# Fitting a minibinder to a MarR-family regulator

How can a small protein grip a surface where long, charged side chains lie among nonpolar ones? Covering the nonpolar atoms is favorable, but taking water away from their charged neighbors has a cost. This site, on a MarR-family DNA-binding transcriptional regulator from Actinomycetes, poses that problem for a 93-residue minibinder.

Target sequence: MIETQVQWLTDAEQTAWRAYLRGSRSLEVALGDDLEQVGFSLAEYELLSMLSEAPDQAMRMSALADLIVQSRSRVTHTAARLERRGLVERTTCASDGRGVLLVLTDEGRTAVSRAAQVHVESVRRHLVSQLTPQQFHALGEAMQAIRDGLRD

Starting binder: MPSMSEQERLFYKVMALLAYRARRGGGRSSERSRRQDAEILGAALRYLEEGDDDALFDLMYLIALVLLEDEDDEELRRIVERVFEVIERLLRR

The predicted pose of the binder on its target:
């Protein structure tokens, strides 16, 4: 007599869910493939672009980790790889007092500027041009709703 | 039964990393390696003293740099993974 608590997806919901999973994964692969042509993973570009937009092109590792939707150890590893490549550097100054302050180098600034052009064209080709304006707007609203719900 | 806090576990794992690196160097550690190890120890102690999550990010970052210099060292990777597991648990709290 106890009613089941599982509410299975309808056929239509399952179809949309599978389309989302496959579409989003395919998109990430395509965006990453295009960035690889200029020497970056998608994760590396995301970190560089956030630094390039930050005040003084510097940001705390904790702030980067909060903004980038990946595990903290992966974000930190990506930053370390970029430092080994000379594209970012950490300050050793204790005046911050609050942890690693990651700073974009001159080489990093040049690299992100070039990669940004490739990435914008890639996003337009693989995502924006494949949707109507209404579909793209609806996608943005849907993702925002999901993000808002996950914060609660 | 005795239990170990995650903070104590972090300290032991960091000490194991530093002991491994000292043993691996065979008494010929470079100034760079000694500076790296001092920074690692300093970040760990700052966290244990102050409880600041930024120190945990410093620690992960400094250790990741060390790992990247010796990517083929499987024992180093295992030790680092154990440190990172503790740090991730501390950051989830």
């Amino acid at each position: 007599m106890i009613e089941t608590q599982v509410q299975w997806l309808t056929d239509a919901e399952q179809t949309a869910w599978r389309a989302y999973l496959r579409g989003s994964r395919s998109l990430e692969v395509a965006l990453g493939d295009d960035l690889e042509q200029v020497g970056f993973s998608l994760a590396e570009y995301e970190l560089l672009s956030m630094l390039s937009e930050a005040p003084d092109q510097a940001m705390r590792m904790s702030a980067l980790a909060d903004l980038i939707v990946q595990s903290r150890s992966r974000v930190t590893h990506t930053a370390a790889r970029l430092e080994r490549r000379g594209l970012v550097e950490r300050t050793t100054c204790a005046s911050d007092g609050r942890g690693v302050l990651l700073v974009l180098t001159d080489e990093g600034r040049t690299a992100v500027s070039r990669a940004a052009q490739v990435h914008v064209e890639s996003v337009r080709r693989h995502l924006v041009s494949q949707l109507t304006p209404q579909q793209f707007h609806a996608l943005g609203e849907a993702m925002q709703a999901i993000r808002d719900g996950l914060r609660d | 039964m005795p239990s170990m806090s995650e903070q104590e576990r972090l300290f032991y794992k960091v000490m194991a990393l530093l002991a491994y690196r000292a043993r691996r160097g065979g008494g010929r550690s470079s100034e760079r390696s000694r500076r790296q190890d001092a920074e690692i120890l300093g970040a760990a102690l700052r966290y244990l003293e102050e409880g600041d999550d930024d120190a945990l990010f410093d620690l992960m970052y400094l250790i990741a740099l060390v790992l990247l210099e010796d990517e083929d060292d499987e024992e180093l990777r295992r030790i680092v993974e154990r440190v990172f597991e503790v740090i991730e648990r501390l950051l989830r709290r």

Every structure and binding outcome here is a computed prediction rather than a measurement. Each round tests swaps on the baseline, the best design so far. Residues belong to the binder unless identified as the target's.

## Round 1

Q: Loop residue Asp52 grazes target Gly97 and Arg98. Is Asp52→Glu an upgrade over the baseline?

A: No, it is predicted to be a sideways move, and the baseline stays. Glu52 makes no lasting target contact, so its extra reach seems to go unused.

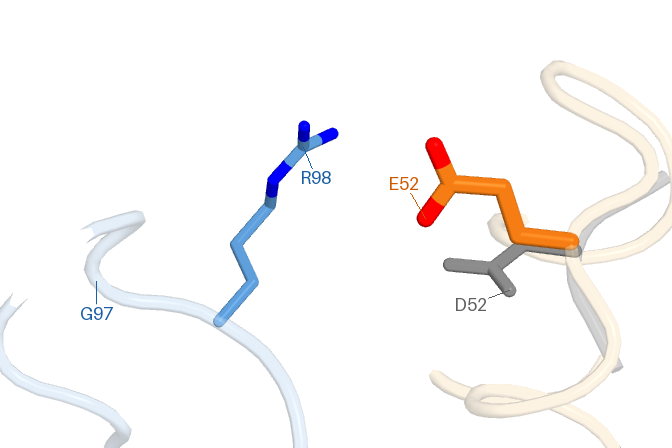
Asp52→Glu near target Gly97 and Arg98, with the old side chain gray, the new one orange and target residues blue. Dashes in these pictures mark polar contacts in a single prediction; the text follows the consensus of the predictions, so the two can differ.

## Round 2

Q: Glu39 in helix 2 forms a salt bridge with target Arg90. Asp54 in helix 3 pairs with target Arg60, hydrogen-bonds to target Ser62 and touches target Arg98 and Gly99. With Glu39→Lys + Asp54→Ser, would binding strengthen?

A: No, it is predicted to weaken greatly. No reliable bound arrangement emerges. Removing acids that face arginines is a plausible cause, though neither swap is isolated.

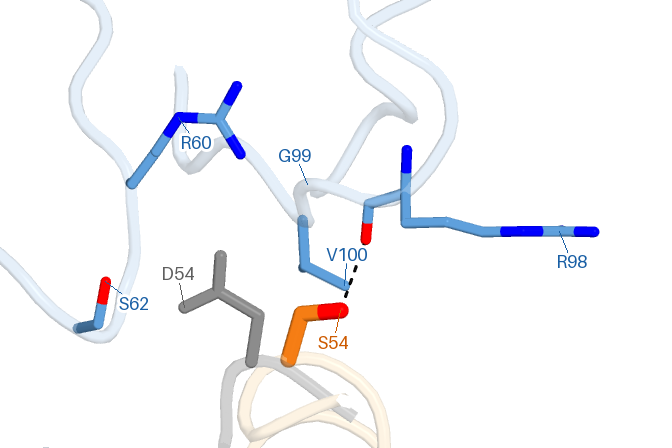
Asp54→Ser with target Arg60, Ser62, Arg98, Gly99 and Val100.

## Round 3

Q: Leu65 in helix 3 rests against target Ala80 and Glu83. How does Leu65→Ala affect affinity?

A: There is no discernible predicted effect, so leucine stays. Ala65 only brushes target Ala80 and Arg90, and Leu68 loses contact with target Arg84. Bulk at position 65 appears dispensable.

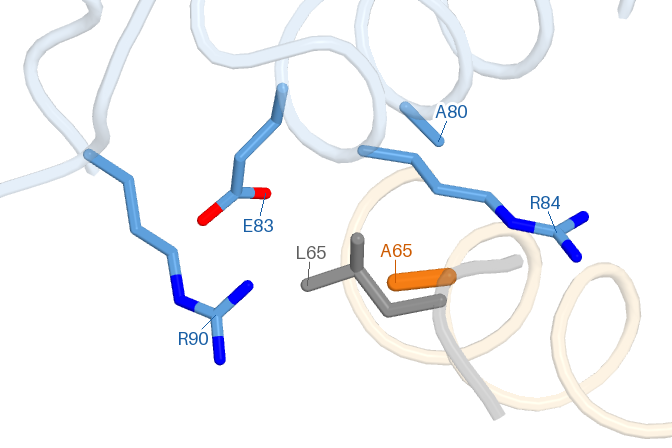
Leu65→Ala with target Ala80, Glu83, Arg84 and Arg90.

## Round 4

Q: Met60 in helix 3 lies against target Arg72, Ser73 and Thr76. How does predicted affinity change with Met60→Asn?

A: Predicted affinity holds steady, and methionine stays. Asn60 hydrogen-bonds to the target's Thr76 and Ser73 backbone. Glu88 loses its bond to that backbone, while Phe84 gains contact with target His77. The gains and losses may cancel.

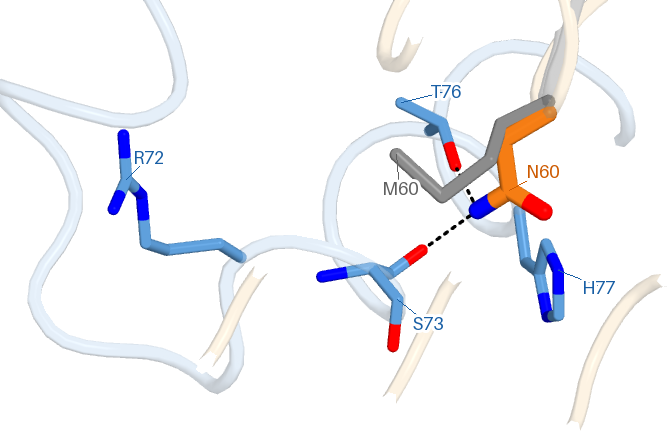
Met60→Asn with target Arg72, Ser73, Thr76 and His77.

## Round 5

Q: Glu69 in helix 3 just reaches target Arg84, while Ile79 in helix 4 has no stable target contact. True or false: Glu69→Asp + Ile79→Arg weakens binding.

A: False, predicted binding strengthens, and both swaps enter the baseline. Asp69 forms a salt bridge with target Arg84, which Leu68 stops touching. Arg79 stays off the interface. The shorter acid may place its charge better, but the swaps are not tested separately.

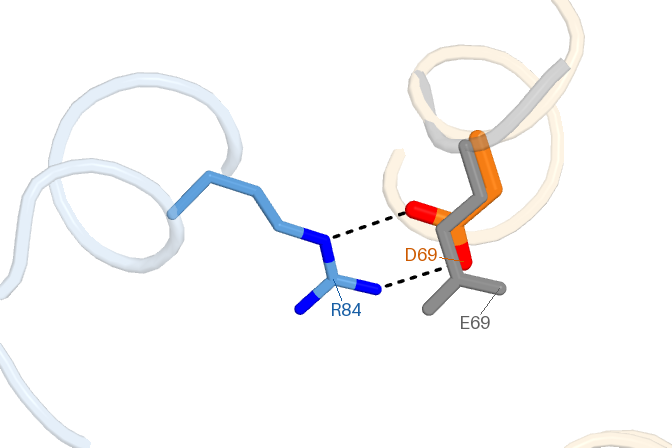
Glu69→Asp with target Arg84.

## Round 6

Q: Glu88 in helix 4 hydrogen-bonds to the backbone of target Ser73. Is Glu88→Thr an upgrade?

A: No, it is a predicted downgrade. Thr88 has no consistent target partner, probably because it is too short. New contacts from Tyr61 to target Met61 and Leu65 to target Arg90 apparently cannot compensate.

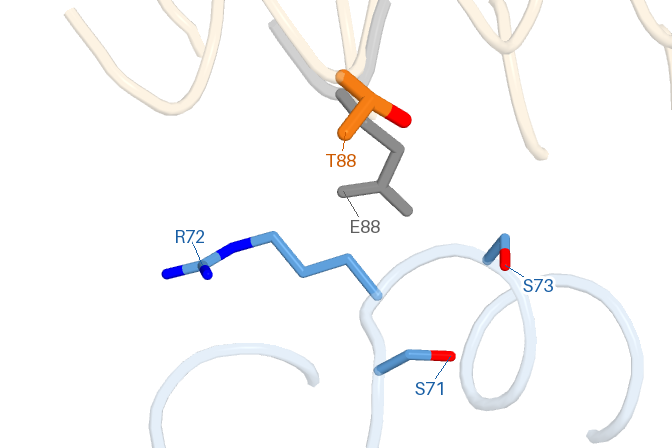
Glu88→Thr with target Ser71, Arg72 and Ser73.

## Round 7

Q: Glu50 in helix 2 skims target Arg98, and Leu68 in helix 3 sits against target Ala80 and Arg81. Is Glu50→Tyr + Leu68→Gln an upgrade?

A: No, the prediction is a downgrade. Tyr50 leans on target Arg98, while Gln68 keeps leucine's partners and hydrogen-bonds to the backbone of target His77. Burying a polar amide or removing an acid near arginine could outweigh these gains.

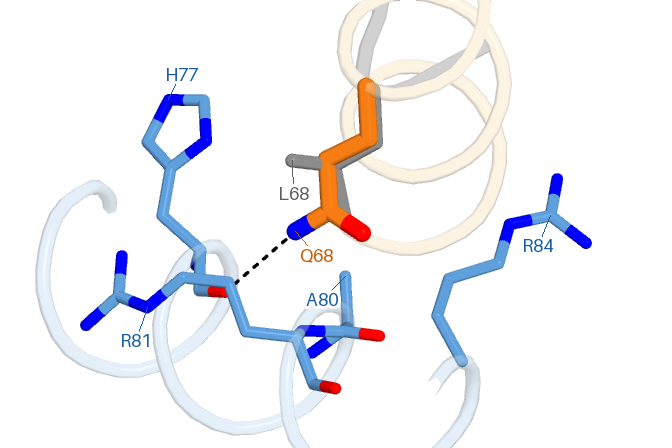
Leu68→Gln with target His77, Ala80, Arg81 and Arg84.

## Round 8

Q: Asp52 now forms a salt bridge with target Arg98. Tyr61 in helix 3 nestles among target Ala79, Ala80, Arg90, Val100 and Leu102, hydrogen-bonding to target Glu83. With Asp52→Tyr + Tyr61→Trp, would binding strengthen?

A: No, it is expected to weaken. Tyr52 touches target Arg98 without pairing charges. Trp61 keeps the hydrogen bond and reaches target Met61 and Thr76 but loses target Val100, and Asp54 loses its bond to target Ser62. Either the missing charge or the larger ring may be responsible.

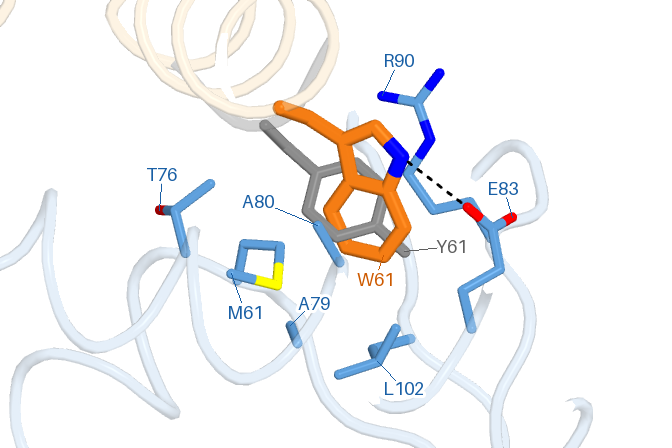
Tyr61→Trp with target Met61, Thr76, Ala79, Ala80, Glu83, Arg90 and Leu102.

## Round 9

Q: Phe57 in helix 3 contacts target Met61, Ser62, Ala65 and Arg72. What effect does Phe57→Val have on affinity?

A: Computed affinity increases, and valine joins the baseline. Val57 touches only target Met61 and Ser62, and Glu88 loses its bond to target Ser73. However, Tyr61 gains target Met61 and Thr76, and Asp54 settles against target Ser62. The smaller side chain may let the helix seat better.

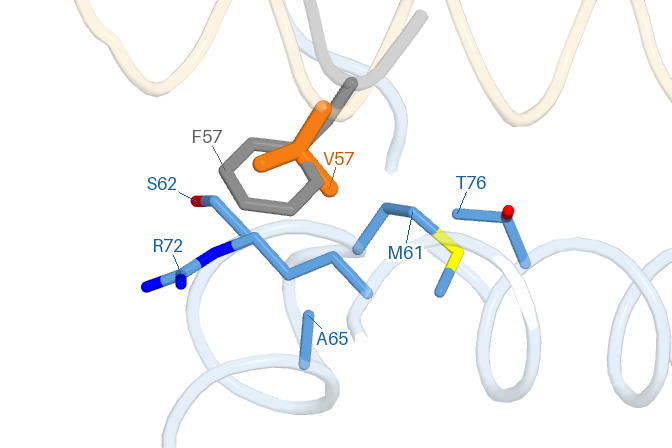
Phe57→Val with target Met61, Ser62, Ala65, Arg72 and Thr76.

## Round 10

Q: Glu39 still pairs with target Arg90. How does predicted affinity change with Glu39→Arg?

A: Predicted affinity falls sharply. Arg39 puts a positive charge beside target Arg90, probably turning attraction into repulsion. This also fits the result with lysine in round 2.

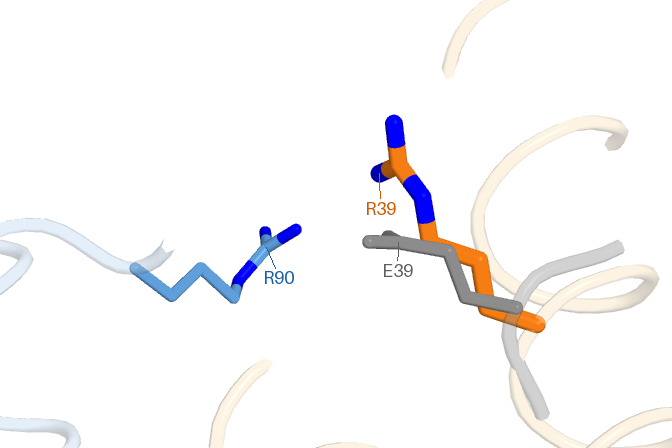
Glu39→Arg with target Arg90.

## Round 11

Q: Gln36 in helix 2 lightly touches target Arg84. True or false: Gln36→Trp weakens binding.

A: True, modeled binding weakens. Trp36 merely grazes target Arg90, while target Arg84 trades contact with Leu65 for a hydrogen bond to the Leu68 backbone. These shifts do not clearly explain the loss.

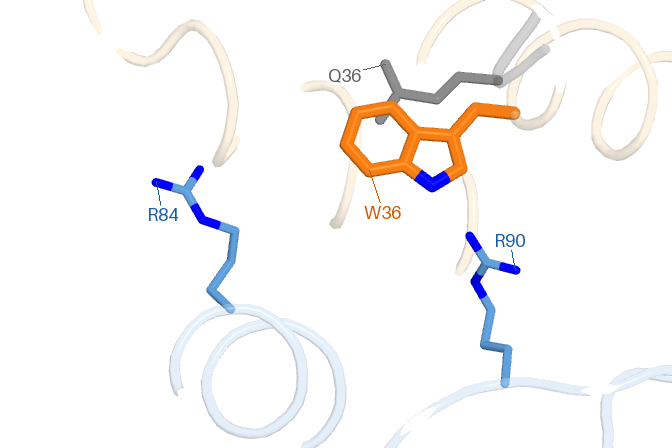
Gln36→Trp with target Arg84 and Arg90.

## Round 12

Q: Val57 touches target Met61 and Ser62, and neighboring Asp58 hydrogen-bonds to the backbone of target Val100. Where does Val57→Ala + Asp58→His stand relative to the baseline?

A: Far behind in predicted binding. Ala57 retains only target Met61. His58 touches target Val100 without the hydrogen bond, and Tyr61 loses contact with that valine. Both the missing bond and thinner packing could contribute.

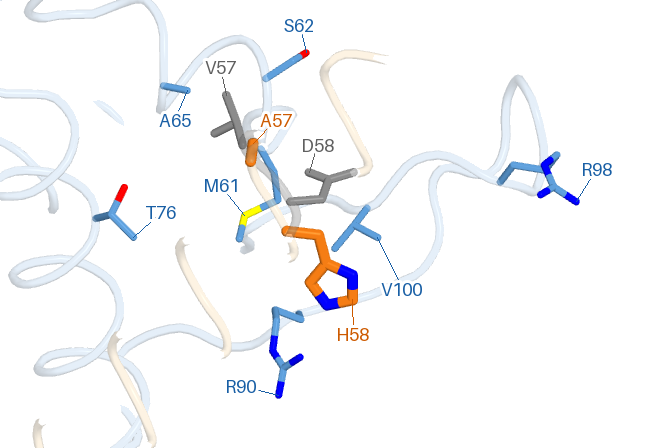
Val57→Ala + Asp58→His with target residues including Met61, Ser62 and Val100.

## Round 13

Q: Arg32 in helix 2 sits near target Arg84, which is also positive. Is Arg32→Glu an upgrade?

A: Yes, it is a predicted upgrade and becomes the baseline. Glu32 forms a salt bridge with target Arg90, and Leu62 shifts from that arginine to target Val100. Reversing the charge likely relieves repulsion while adding attraction.

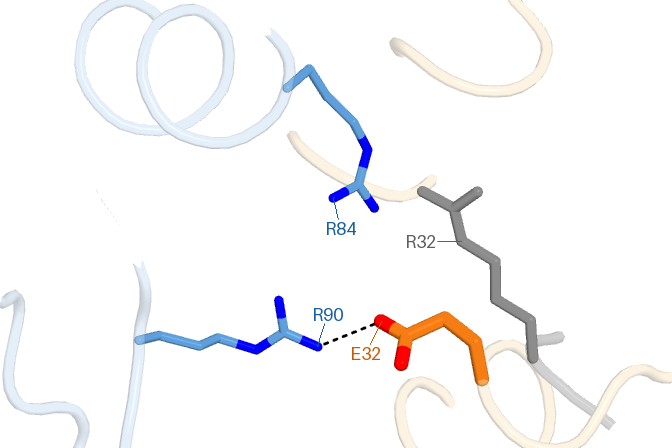
Arg32→Glu with target Arg84 and Arg90.

## Round 14

Q: Loop residue Pro2 makes no persistent target contact. With Pro2→Ala, would binding strengthen?

A: No, predicted binding stays about the same, and proline remains. Ala2 is also away from the target, which probably explains the indifference.

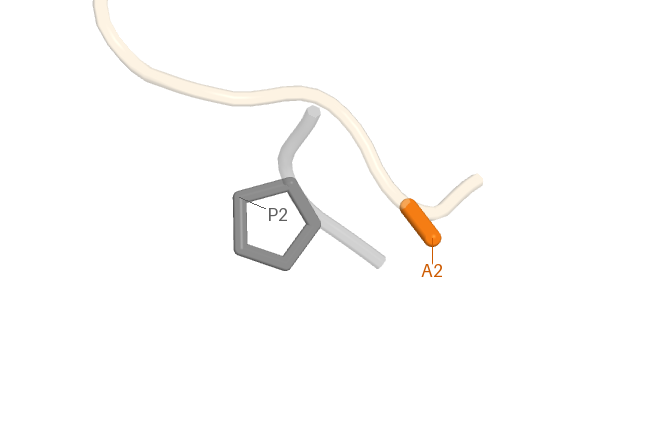
Pro2→Ala, with the old binder overlaid on the new pose and no target residue near enough to draw.

## Round 15

Q: Phe84 in helix 4 rests on target His77. How does Phe84→Tyr affect affinity?

A: No discernible effect is predicted, and the baseline stands. Tyr84 does not hold the contact, suggesting that it contributes little.

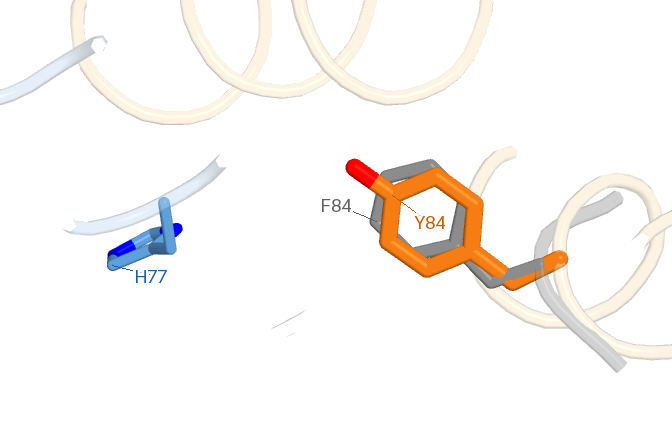
Phe84→Tyr with target His77.

## Round 16

Q: Asp58 touches target Gly99 and bonds to the backbone of target Val100. Tyr61 bonds to target Glu83 amid target Met61, Thr76, Ala79, Ala80, Arg90, Val100 and Leu102. How does predicted affinity change with Asp58→Trp + Tyr61→Ala?

A: Predicted affinity falls steeply, and the binder can no longer be placed with confidence. Crowding at position 58, a cavity at position 61, or both may be the cause.

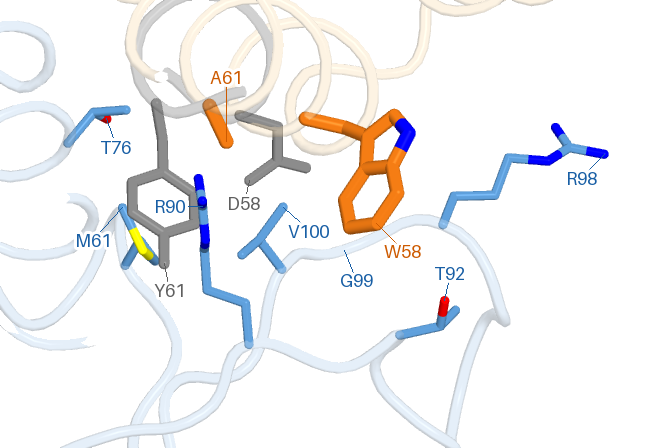
Asp58→Trp + Tyr61→Ala with target residues including Met61, Thr76, Arg90, Gly99 and Val100.

## What this target wants

The best design comes from round 13 and carries Arg32→Glu + Phe57→Val + Glu69→Asp + Ile79→Arg. It is predicted to bind far better than the starting binder, with a confidently modeled interface.

Final binder: MPSMSEQERLFYKVMALLAYRARRGGGRSSEESRRQDAEILGAALRYLEEGDDDALVDLMYLIALVLLDDEDDEELRRRVERVFEVIERLLRR

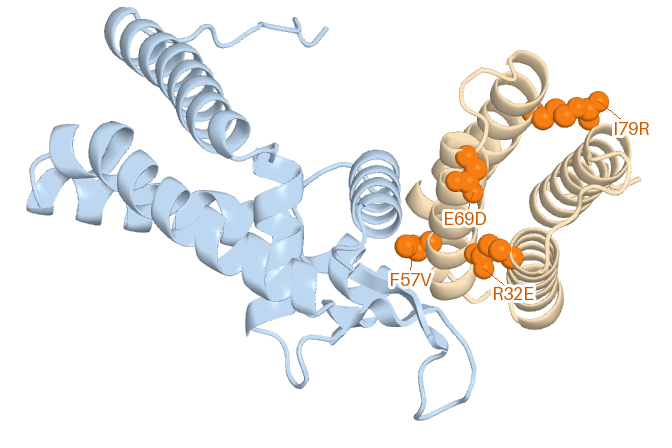
The final complex, with the target pale blue, the binder pale orange and side chains changed from the start as orange spheres.

The predictions favor an interface centered on helix 3. Tyr61 supplies an aromatic ring for a largely nonpolar patch and a hydroxyl for target Glu83. The short acids Asp54 and Asp58 hydrogen-bond to the target's Ser62 and Val100 backbone, respectively, and Leu68 adds nonpolar packing. Support for keeping these four comes only from paired swaps. At position 57, compact valine is favored over phenylalanine.

Around this center, the predictions favor acids facing arginines: Glu32 and Glu39 at target Arg90 and, less certainly, Asp69 at target Arg84 and Glu50 at target Arg98. Positions 2, 60, 65 and 84 tolerate the swaps tried. The predictions argue against positive charge at 32 and especially 39, tryptophan at 36, threonine at 88, and giving up Asp58 and Tyr61 together.